Mutating a minibinder against a PTS sugar transporter subunit IIA

A cysteine in a surface loop, next to a helical stretch rich in leucine and isoleucine, marks the binding site on this target, PTS sugar transporter subunit IIA from Anaerolineae. The binder is a helical miniprotein of 64 residues. All structures and effects on binding here are computed estimates, and none has been tested by experiment.

Target sequence: MLELRDVINENMILLDLKIEKKEEVIEILVDLLGQNEKLTSKALFLKSVYDREELLSTYCGSDIAIPHGISKAVKEPAVCFARTNEISWSGPEEKVHFVFLLAVPDSKNDKDPQHLKLLSSIATLILEEQVREIWERATNKKQILESLELAVKNL

Starting binder: MAKRKFKRLLRRAVELIEEHAPEFSPEFVDVLYRLLDRFKYFFEHFDDGDPITFLQFLVNLLAF

Structure prediction before any mutation:
Amino acid sequence: MLELRDVINENMILLDLKIEKKEEVIEILVDLLGQNEKLTSKALFLKSVYDREELLSTYCGSDIAIPHGISKAVKEPAVCFARTNEISWSGPEEKVHFVFLLAVPDSKNDKDPQHLKLLSSIATLILEEQVREIWERATNKKQILESLELAVKNL
Amino acid sequence: MAKRKFKRLLRRAVELIEEHAPEFSPEFVDVLYRLLDRFKYFFEHFDDGDPITFLQFLVNLLAF
């Protein structure tokens, strides 16, 4: 089973990011994926993320949004995490300060959709208040990574 | 109100999981059902809006 710990590392984590709006954090995280050689085209992947976001908001509660794209421009599954100042996501009621950006290859070979596997792992973590407290209080990226291991152990 | 919406969303999620079950691996179907059980437990014991919002998000993902 594809696991969250396999698709994120310290280079994909940004703490204390200061932003004004959701497009800004999305573009920063897409650029980060490009810097980590996860994409063949930042422009094509970014478009897939915006196309998905325009269908339905990716706000999922608890100050969290999970923007994502399924694209042939993605070399391998990858996840970025950002802790930001509070912003409004797709509306004034959708306050967000934790963002997971998911990049998933457009593959037809897998029986289970990779984005659903990764989102299930993130969902497990979101329900745990103690995990969200770790994200809030973290002073380094290693603490974020260690919290993501809890989805593997507790599911 | 909130209870009715949660129950409706949970029923819809089960329907969607069952519709996709022949196409998904048995292991993944089991993960999805365990996740729904955790949402139900969390909603019943804490009674806040966050489980409803995420359950709606999951339902929308399964529908598309």
């Amino acid at each position: 089973m594809l696991e969250l710990r396999d698709v994120i590392n310290e280079n994909m984590i940004l703490l204390d990011l200061k932003i004004e709006k959701k497009e800004e954090v999305i573009e920063i995280l897409v650029d980060l994926l490009g810097q980590n050689e996860k994409l063949t085209s930042k422009a094509l992947f970014l478009k897939s993320v915006y196309d998905r976001e325009e269908l339905l908001s990716t706000y999922c509660g608890s100050d969290i949004a999970i923007p994502h794209g399924i694209s042939k421009a993605v070399k391998e599954p990858a996840v970025c995490f950002a802790r930001t100042n509070e912003i409004s996501w797709s509306g004034p009621e959708e306050k967000v300060h934790f963002v997971f950006l998911l990049a998933v290859p457009d593959s037809k070979n897998d029986k289970d959709p990779q984005h659903l596997k990764l989102l299930s792992s993130i969902a497990t973590l979101i329900l745990e208040e103690q995990v969200r407290e770790i994200w809030e209080r973290a002073t380094n990226k290693k603490q974020i990574l260690e919290s993501l291991e809890l989805a593997v152990k507790n599911l | 109100m909130a209870k009715r919406k949660f129950k409706r969303l949970l029923r819809r999620a089960v329907e969607l999981i069952e519709e996709h079950a022949p196409e998904f691996s048995p292991e993944f179907v089991d993960v999805l059902y365990r996740l729904l059980d955790r949402f139900k437990y969390f909603f019943e014991h804490f009674d806040d809006g966050d489980p409803i919002t995420f359950l709606q998000f999951l339902v929308n993902l399964l529908a598309f």

The binder's second helix lies along the target from about D112 to E128. Its third helix covers the target's L56–S62 loop and reaches target L116, L119, A123 and I126. Mutations always refer to the binder, and each mutant is built on and compared with the best design so far.

Mutant 1. The F42L variant's predicted affinity for the target is maintained. Binder F42, in the second helix, rests against target L127, and the smaller leucine keeps that contact. The aromatic ring therefore seems dispensable here, but removing it brings no clear gain, and the starting design stays in place.

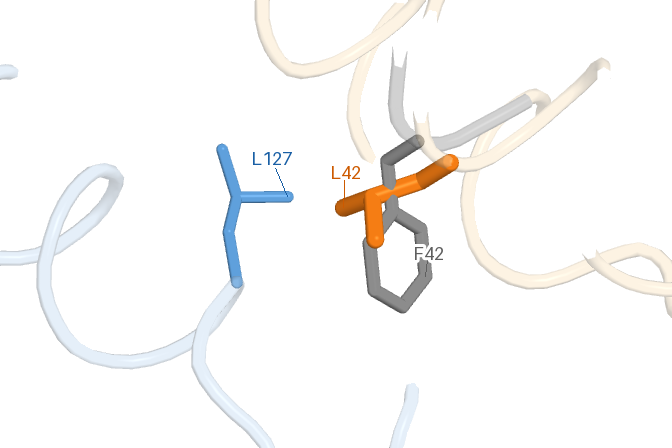
Close-up of F42L beside target L127, with the old side chain in gray, the new one in orange and target residues in blue. These views use one predicted model apiece and draw its polar contacts as dashes; some don't hold up in repeat predictions, and the text doesn't count them.

Mutant 2. The F24L+F54L variant's modeled affinity, compared with that of the starting design, is much higher. In the third helix, F54 touches target C60, A123 and I126; leucine keeps these and adds L127. In the loop before the second helix, F24 lies against target P113 and L116, whereas leucine only grazes K111, D112 and P113. A better nonpolar fit at 54 is the likelier explanation, though this pair alone cannot assign the credit. Both mutations are carried forward.

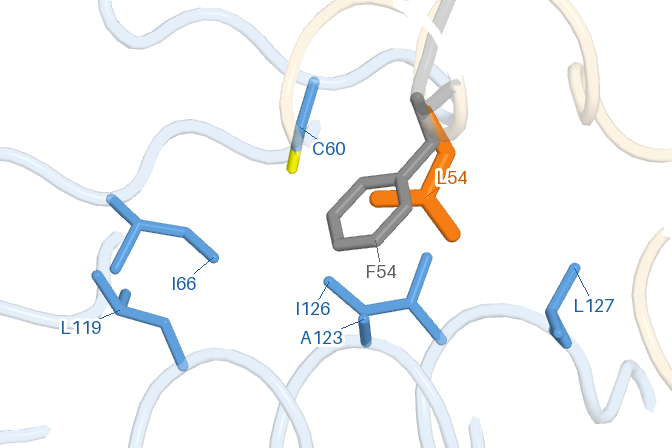
F54L with target C60, I66, L119, A123, I126 and L127.

Mutant 3. Under F28Y+L61D, predicted binding is preserved. Tyrosine at 28, in the second helix, keeps the phenylalanine's contacts with target D112, L116 and K117, loses M1, and adds hydrogen bonds to S120 and the backbone of L116 and K117. In the third helix, L61 touches target L116 and L119; aspartate keeps L119, forms a salt bridge with R52 and hydrogen-bonds to H68. The new bonds may only repay the cost of taking polar groups out of water. Neither mutation is kept.

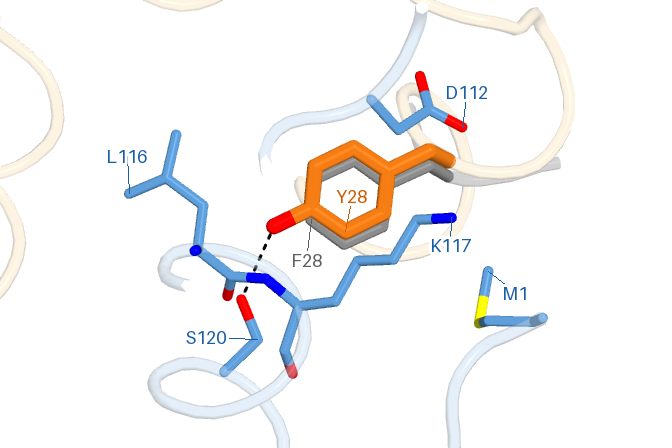
F28Y with target M1, D112, L116, K117 and S120.

Mutant 4. Here is what E27F+D48R does in the model: it lowers affinity sharply. Binder E27, in the second helix, only brushes target M1, and loop residue D48 sits near the like-charged target E129, so an arginine there looks reasonable on paper. The mutant cannot be placed reliably on the target, however, which leaves no new contacts to interpret and no way to tell which mutation is responsible. Both are dropped.

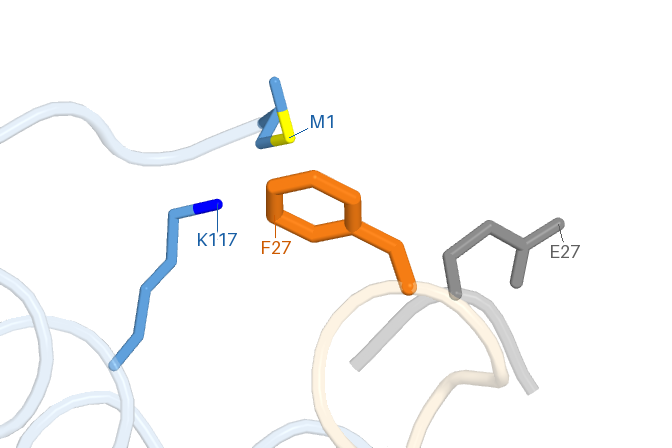
E27F with target M1 and K117.

Mutant 5. The F28L+F57T variant's computed affinity falls steeply. F57, in the third helix, spreads its ring across target T58, C60, I66, H68 and L119. Threonine trades all of that for a hydrogen bond to the backbone of target Y59. Leucine at 28 keeps target L116 and K117 and gains P113, but loses M1 and D112. The vacated space at 57 is a plausible cause, although two rings are removed at once. The pair is discarded.

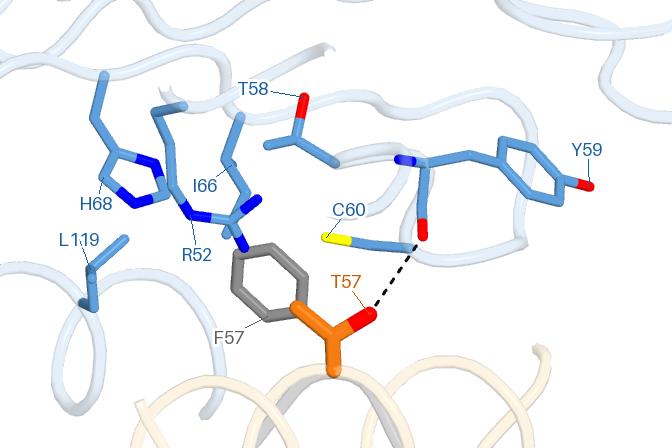
F57T with target R52, T58, Y59, C60, I66, H68 and L119.

Mutant 6. The F42K variant's affinity appears higher in the model than that of the best design so far. F42 touches target L127 and E128. Lysine still lies against L127, as its long hydrocarbon stem allows, and its charged tip forms a salt bridge with E128. Binder R38 also gains contact with L127. Since leucine at 42 made no difference earlier, the charge pairing is the likely benefit. K42 is carried forward.

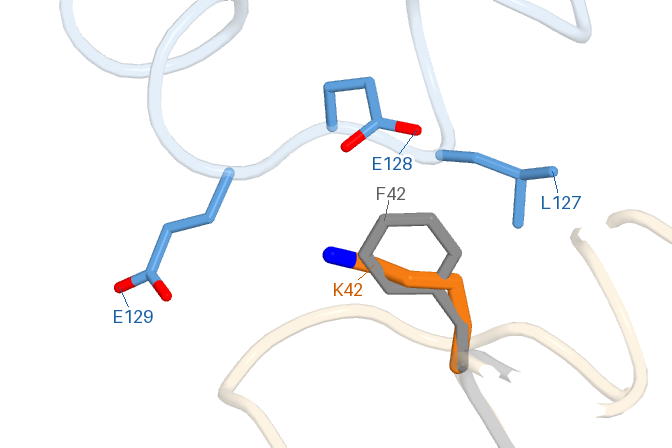
F42K with target L127, E128 and E129.

Mutant 7. With the reversion L24F, modeled binding is essentially unchanged. Phenylalanine regains its contacts with target P113 and L116, while binder L62 loses its contact with L116. Position 24 evidently accepts either residue, which points to F54L as the source of the gain in mutant 2. L24 stays.

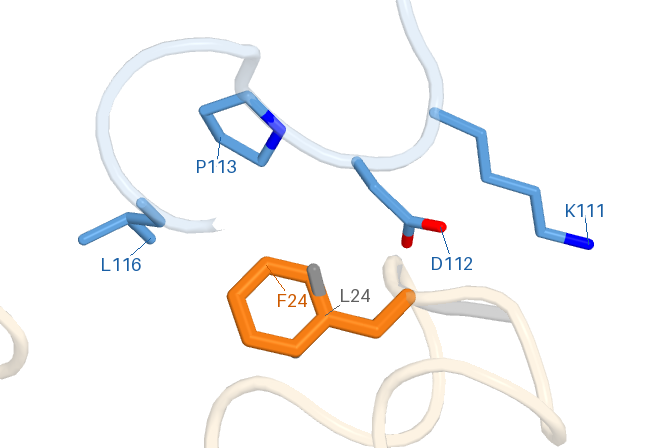
L24F with target K111, D112, P113 and L116.

Mutant 8. The predicted effect of L32N+N60L is a large loss of affinity. L32, in the second helix, has only a marginal contact with target S120, and N60, in the third, rests on target L56. The model finds no dependable binding mode for the mutant, so contacts cannot explain the loss. One possibility is that L32 supports the binder's own core, where asparagine would fit poorly, but the mutations are not tested separately. Neither is retained.

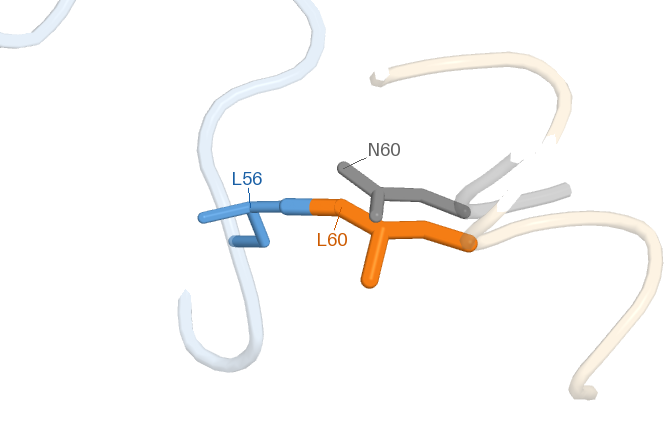
N60L beside target L56.

Mutant 9. The R34Y variant's predicted affinity decreases greatly. R34, in the second helix, makes only slight contact with L155, the target's last residue. Tyrosine sits more firmly against it, and binder L35 gains contact with target A123, so the contacts do not account for the drop. The lost positive charge may matter, but that is conjecture. R34 stays.

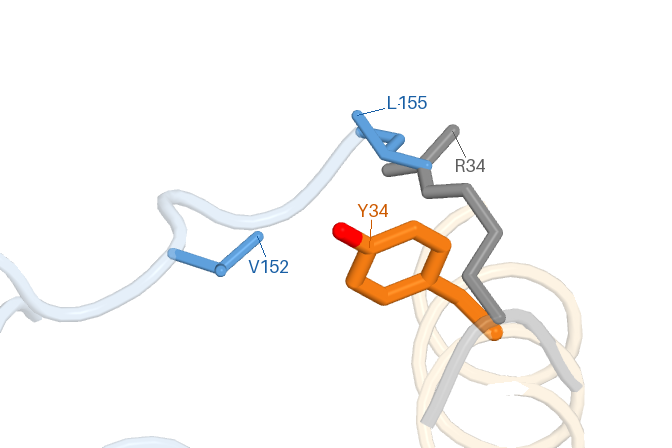
R34Y with target V152 and L155.

Mutant 10. The L24F+L54N variant's computed affinity is far lower than that of the best design so far. F24 again reaches target P113 and L116, a change that was neutral alone, so the loss points to position 54. Asparagine hydrogen-bonds to the backbone of target C60 and touches I126, but gives up the leucine's contacts with A123 and L127. The salt bridge from binder K42 to target E128 also disappears. A polar amide seems a poor match for this nonpolar pocket, and the pair is set aside.

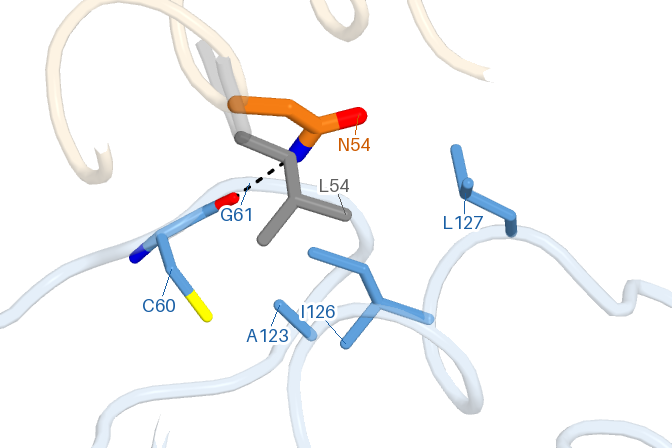
L54N with target C60, G61, A123, I126 and L127.

Mutant 11. Under R34L+T53Y, predicted binding is severely impaired. Leucine at 34 has no consistent contact with the target, where arginine at least grazed L155. Tyrosine at 53, in the third helix, meets the same target residues as threonine: Y59, C60 and G61. These small differences do not explain the result. Both mutants that replace R34 fare badly, but the bulkier residue at 53 could also contribute. Neither mutation is kept.

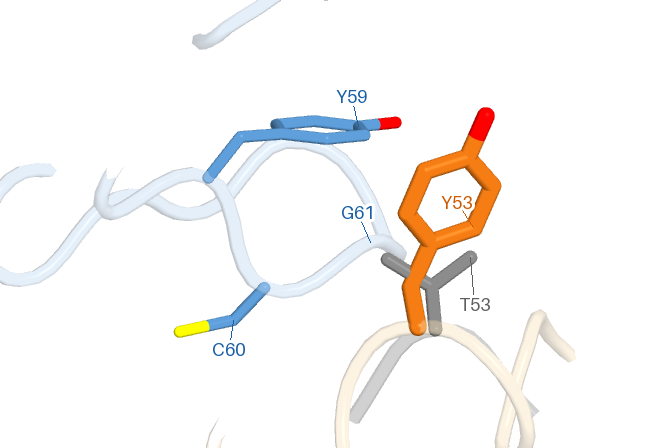
T53Y with target Y59, C60 and G61.

Mutant 12. Here is what D50W is expected to do: it lowers affinity. D50, in the loop before the third helix, touches target G61 and makes a backbone hydrogen bond with S62. Tryptophan reaches target S62, I126, L127 and R132, but the hydrogen bond is gone. The broader contact apparently does not make up for disturbing the close fit between the two loops. D50 stays.

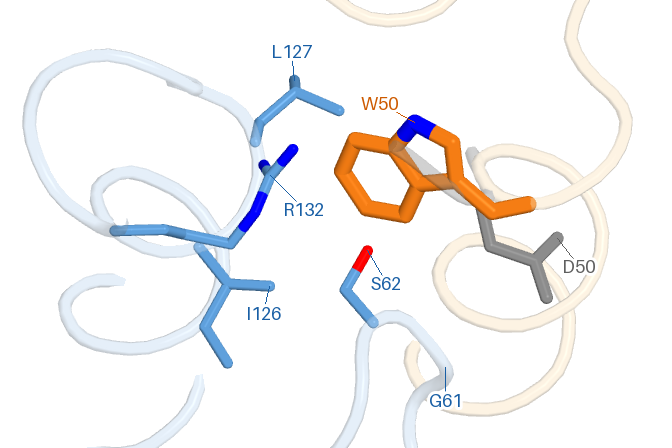
D50W with target G61, S62, I126, L127 and R132.

Mutant 13. The F57L variant's modeled affinity drops substantially. Where phenylalanine lies firmly against target T58, C60, I66, H68 and L119, leucine only skims R52, S57, T58, C60 and I66. This single mutation shows that being nonpolar is not enough at 57. Together with the threonine in mutant 5, it suggests that the site needs the reach and flat face of a ring. F57 is retained.

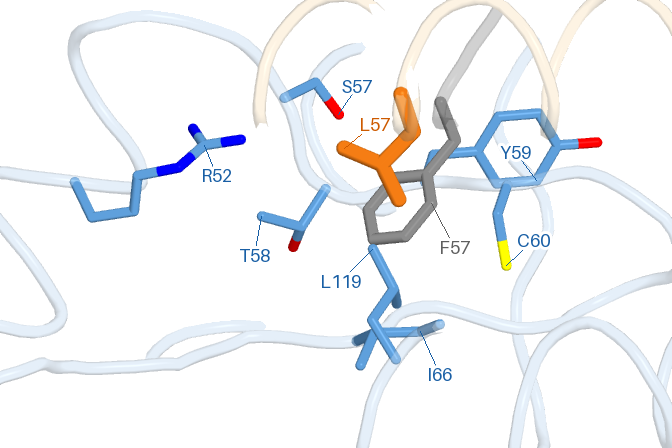
F57L with target R52, S57, T58, Y59, C60, I66 and L119.

Mutant 14. The L61N+F64Q variant's predicted affinity exceeds that of the best design so far. Asparagine at 61 loses the leucine's contact with target L116, keeps L119, and hydrogen-bonds to R52 and H68. At the binder's C terminus, F64 touches target R52, L55 and L56, while glutamine touches only R52. Binder L54 also gains a backbone-to-backbone hydrogen bond with target C60. Amides may suit this more polar end of the site, though neither mutation is isolated, and aspartate at 61 reached the same partners in mutant 3 without a net gain. Both are carried forward.

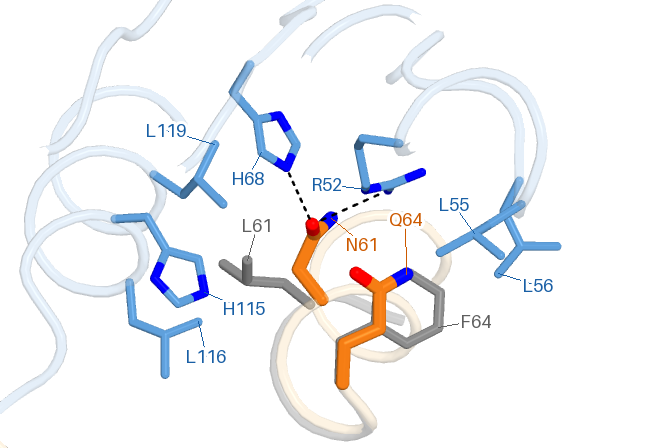
L61N and F64Q with target R52, L55, L56, H68, H115, L116 and L119.

Mutant 15. With the reversion L54F, computed binding is strongly impaired. The ring keeps target C60, I126 and L127 and adds G61 and S62, but loses A123 and the backbone hydrogen bond with C60. Binder D50 also loses its hydrogen bond to target S62, and F57 its contact with target H68. Phenylalanine seems too bulky to sit here without displacing its neighbors, which supports crediting F54L in mutant 2. L54 stays.

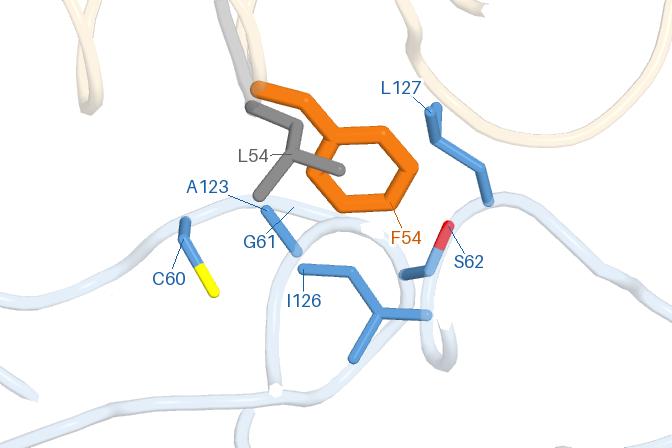
L54F with target C60, G61, S62, A123, I126 and L127.

Mutant 16. Here is what V31E+N60D does in the model: it leaves affinity about the same. V31, in the second helix, has no lasting target contact in the best design so far, and glutamate forms a salt bridge with target K117. Aspartate at 60 rests on target L56 just as asparagine does. Meanwhile, binder R34 loses a hydrogen bond to the backbone of target L155, and F57 loses target H68. These losses may offset the new salt bridge, and the pair is not adopted.

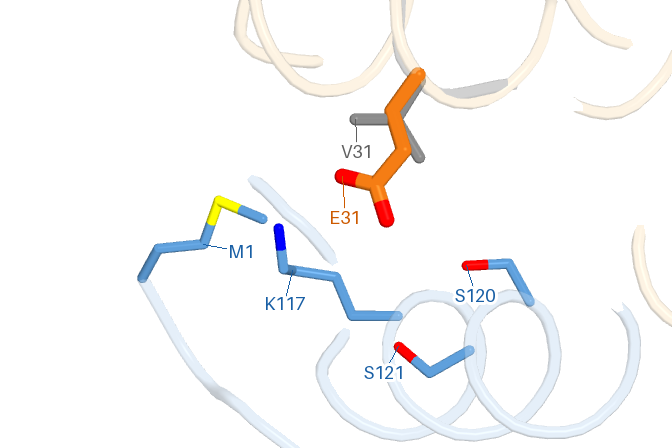
V31E with target M1, K117, S120 and S121.

Mutant 17. The F39I+L54A variant's predicted affinity decreases markedly. Isoleucine at 39, in the second helix, keeps the phenylalanine's contact with target L127. Alanine at 54 scarcely reaches target C60 and L127, and loses A123, I126 and the backbone hydrogen bond with C60. The bond from binder D50 to target S62 is lost as well. An underfilled pocket fits the other results at 54, though F39I may share in the loss. Both are dropped.

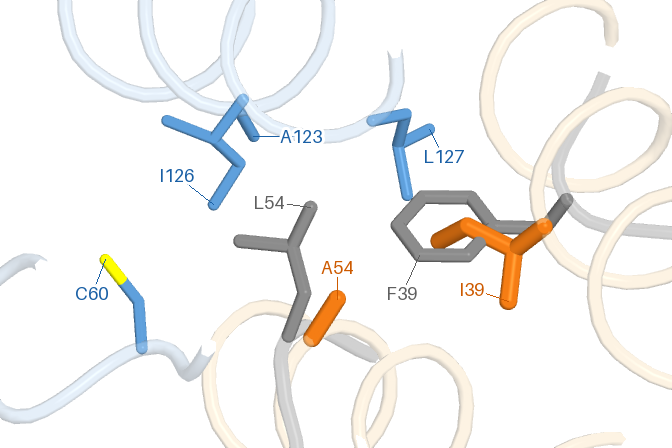
L54A and F39I with target C60, A123, I126 and L127.

The best design overall is mutant 14, which carries F24L+F42K+F54L+L61N+F64Q. Its interface is modeled with confidence, and its predicted binding is far better than that of the starting design.

Final binder: MAKRKFKRLLRRAVELIEEHAPELSPEFVDVLYRLLDRFKYKFEHFDDGDPITLLQFLVNNLAQ

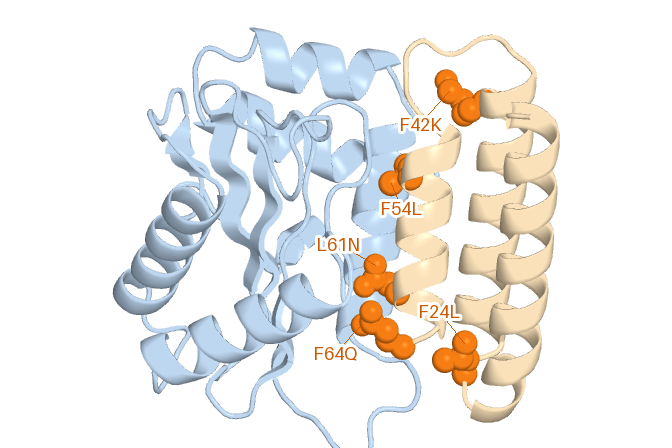
The whole final complex, with the target in pale blue, the binder in pale orange and the side chains that differ from the start as orange spheres.

For this target, the predictions favor a nonpolar center of closely matched size on the binder's third helix. Position 54 does best with leucine against target C60, A123, I126 and L127; designs with a larger, smaller or polar residue there all fare much worse. Position 57 favors phenylalanine across target T58, C60, I66, H68 and L119. On the second helix, F28 covers target L116 and K117, L35 meets S120, A123 and T124, and F39 meets L127, though none of the three is tested alone.

Around that center, the predictions favor polar side chains with partners to meet: lysine at 42 joining binder R38 at target E128, and asparagine at 61 facing target R52 and H68, paired with glutamine at 64. Position 24 accepts leucine or phenylalanine. The models argue against shrinking F57, replacing R34 with tyrosine, or putting tryptophan in place of D50, and they suggest protecting the backbone hydrogen bonds to target C60 and S62. An added contact or salt bridge does not by itself bring better predicted binding.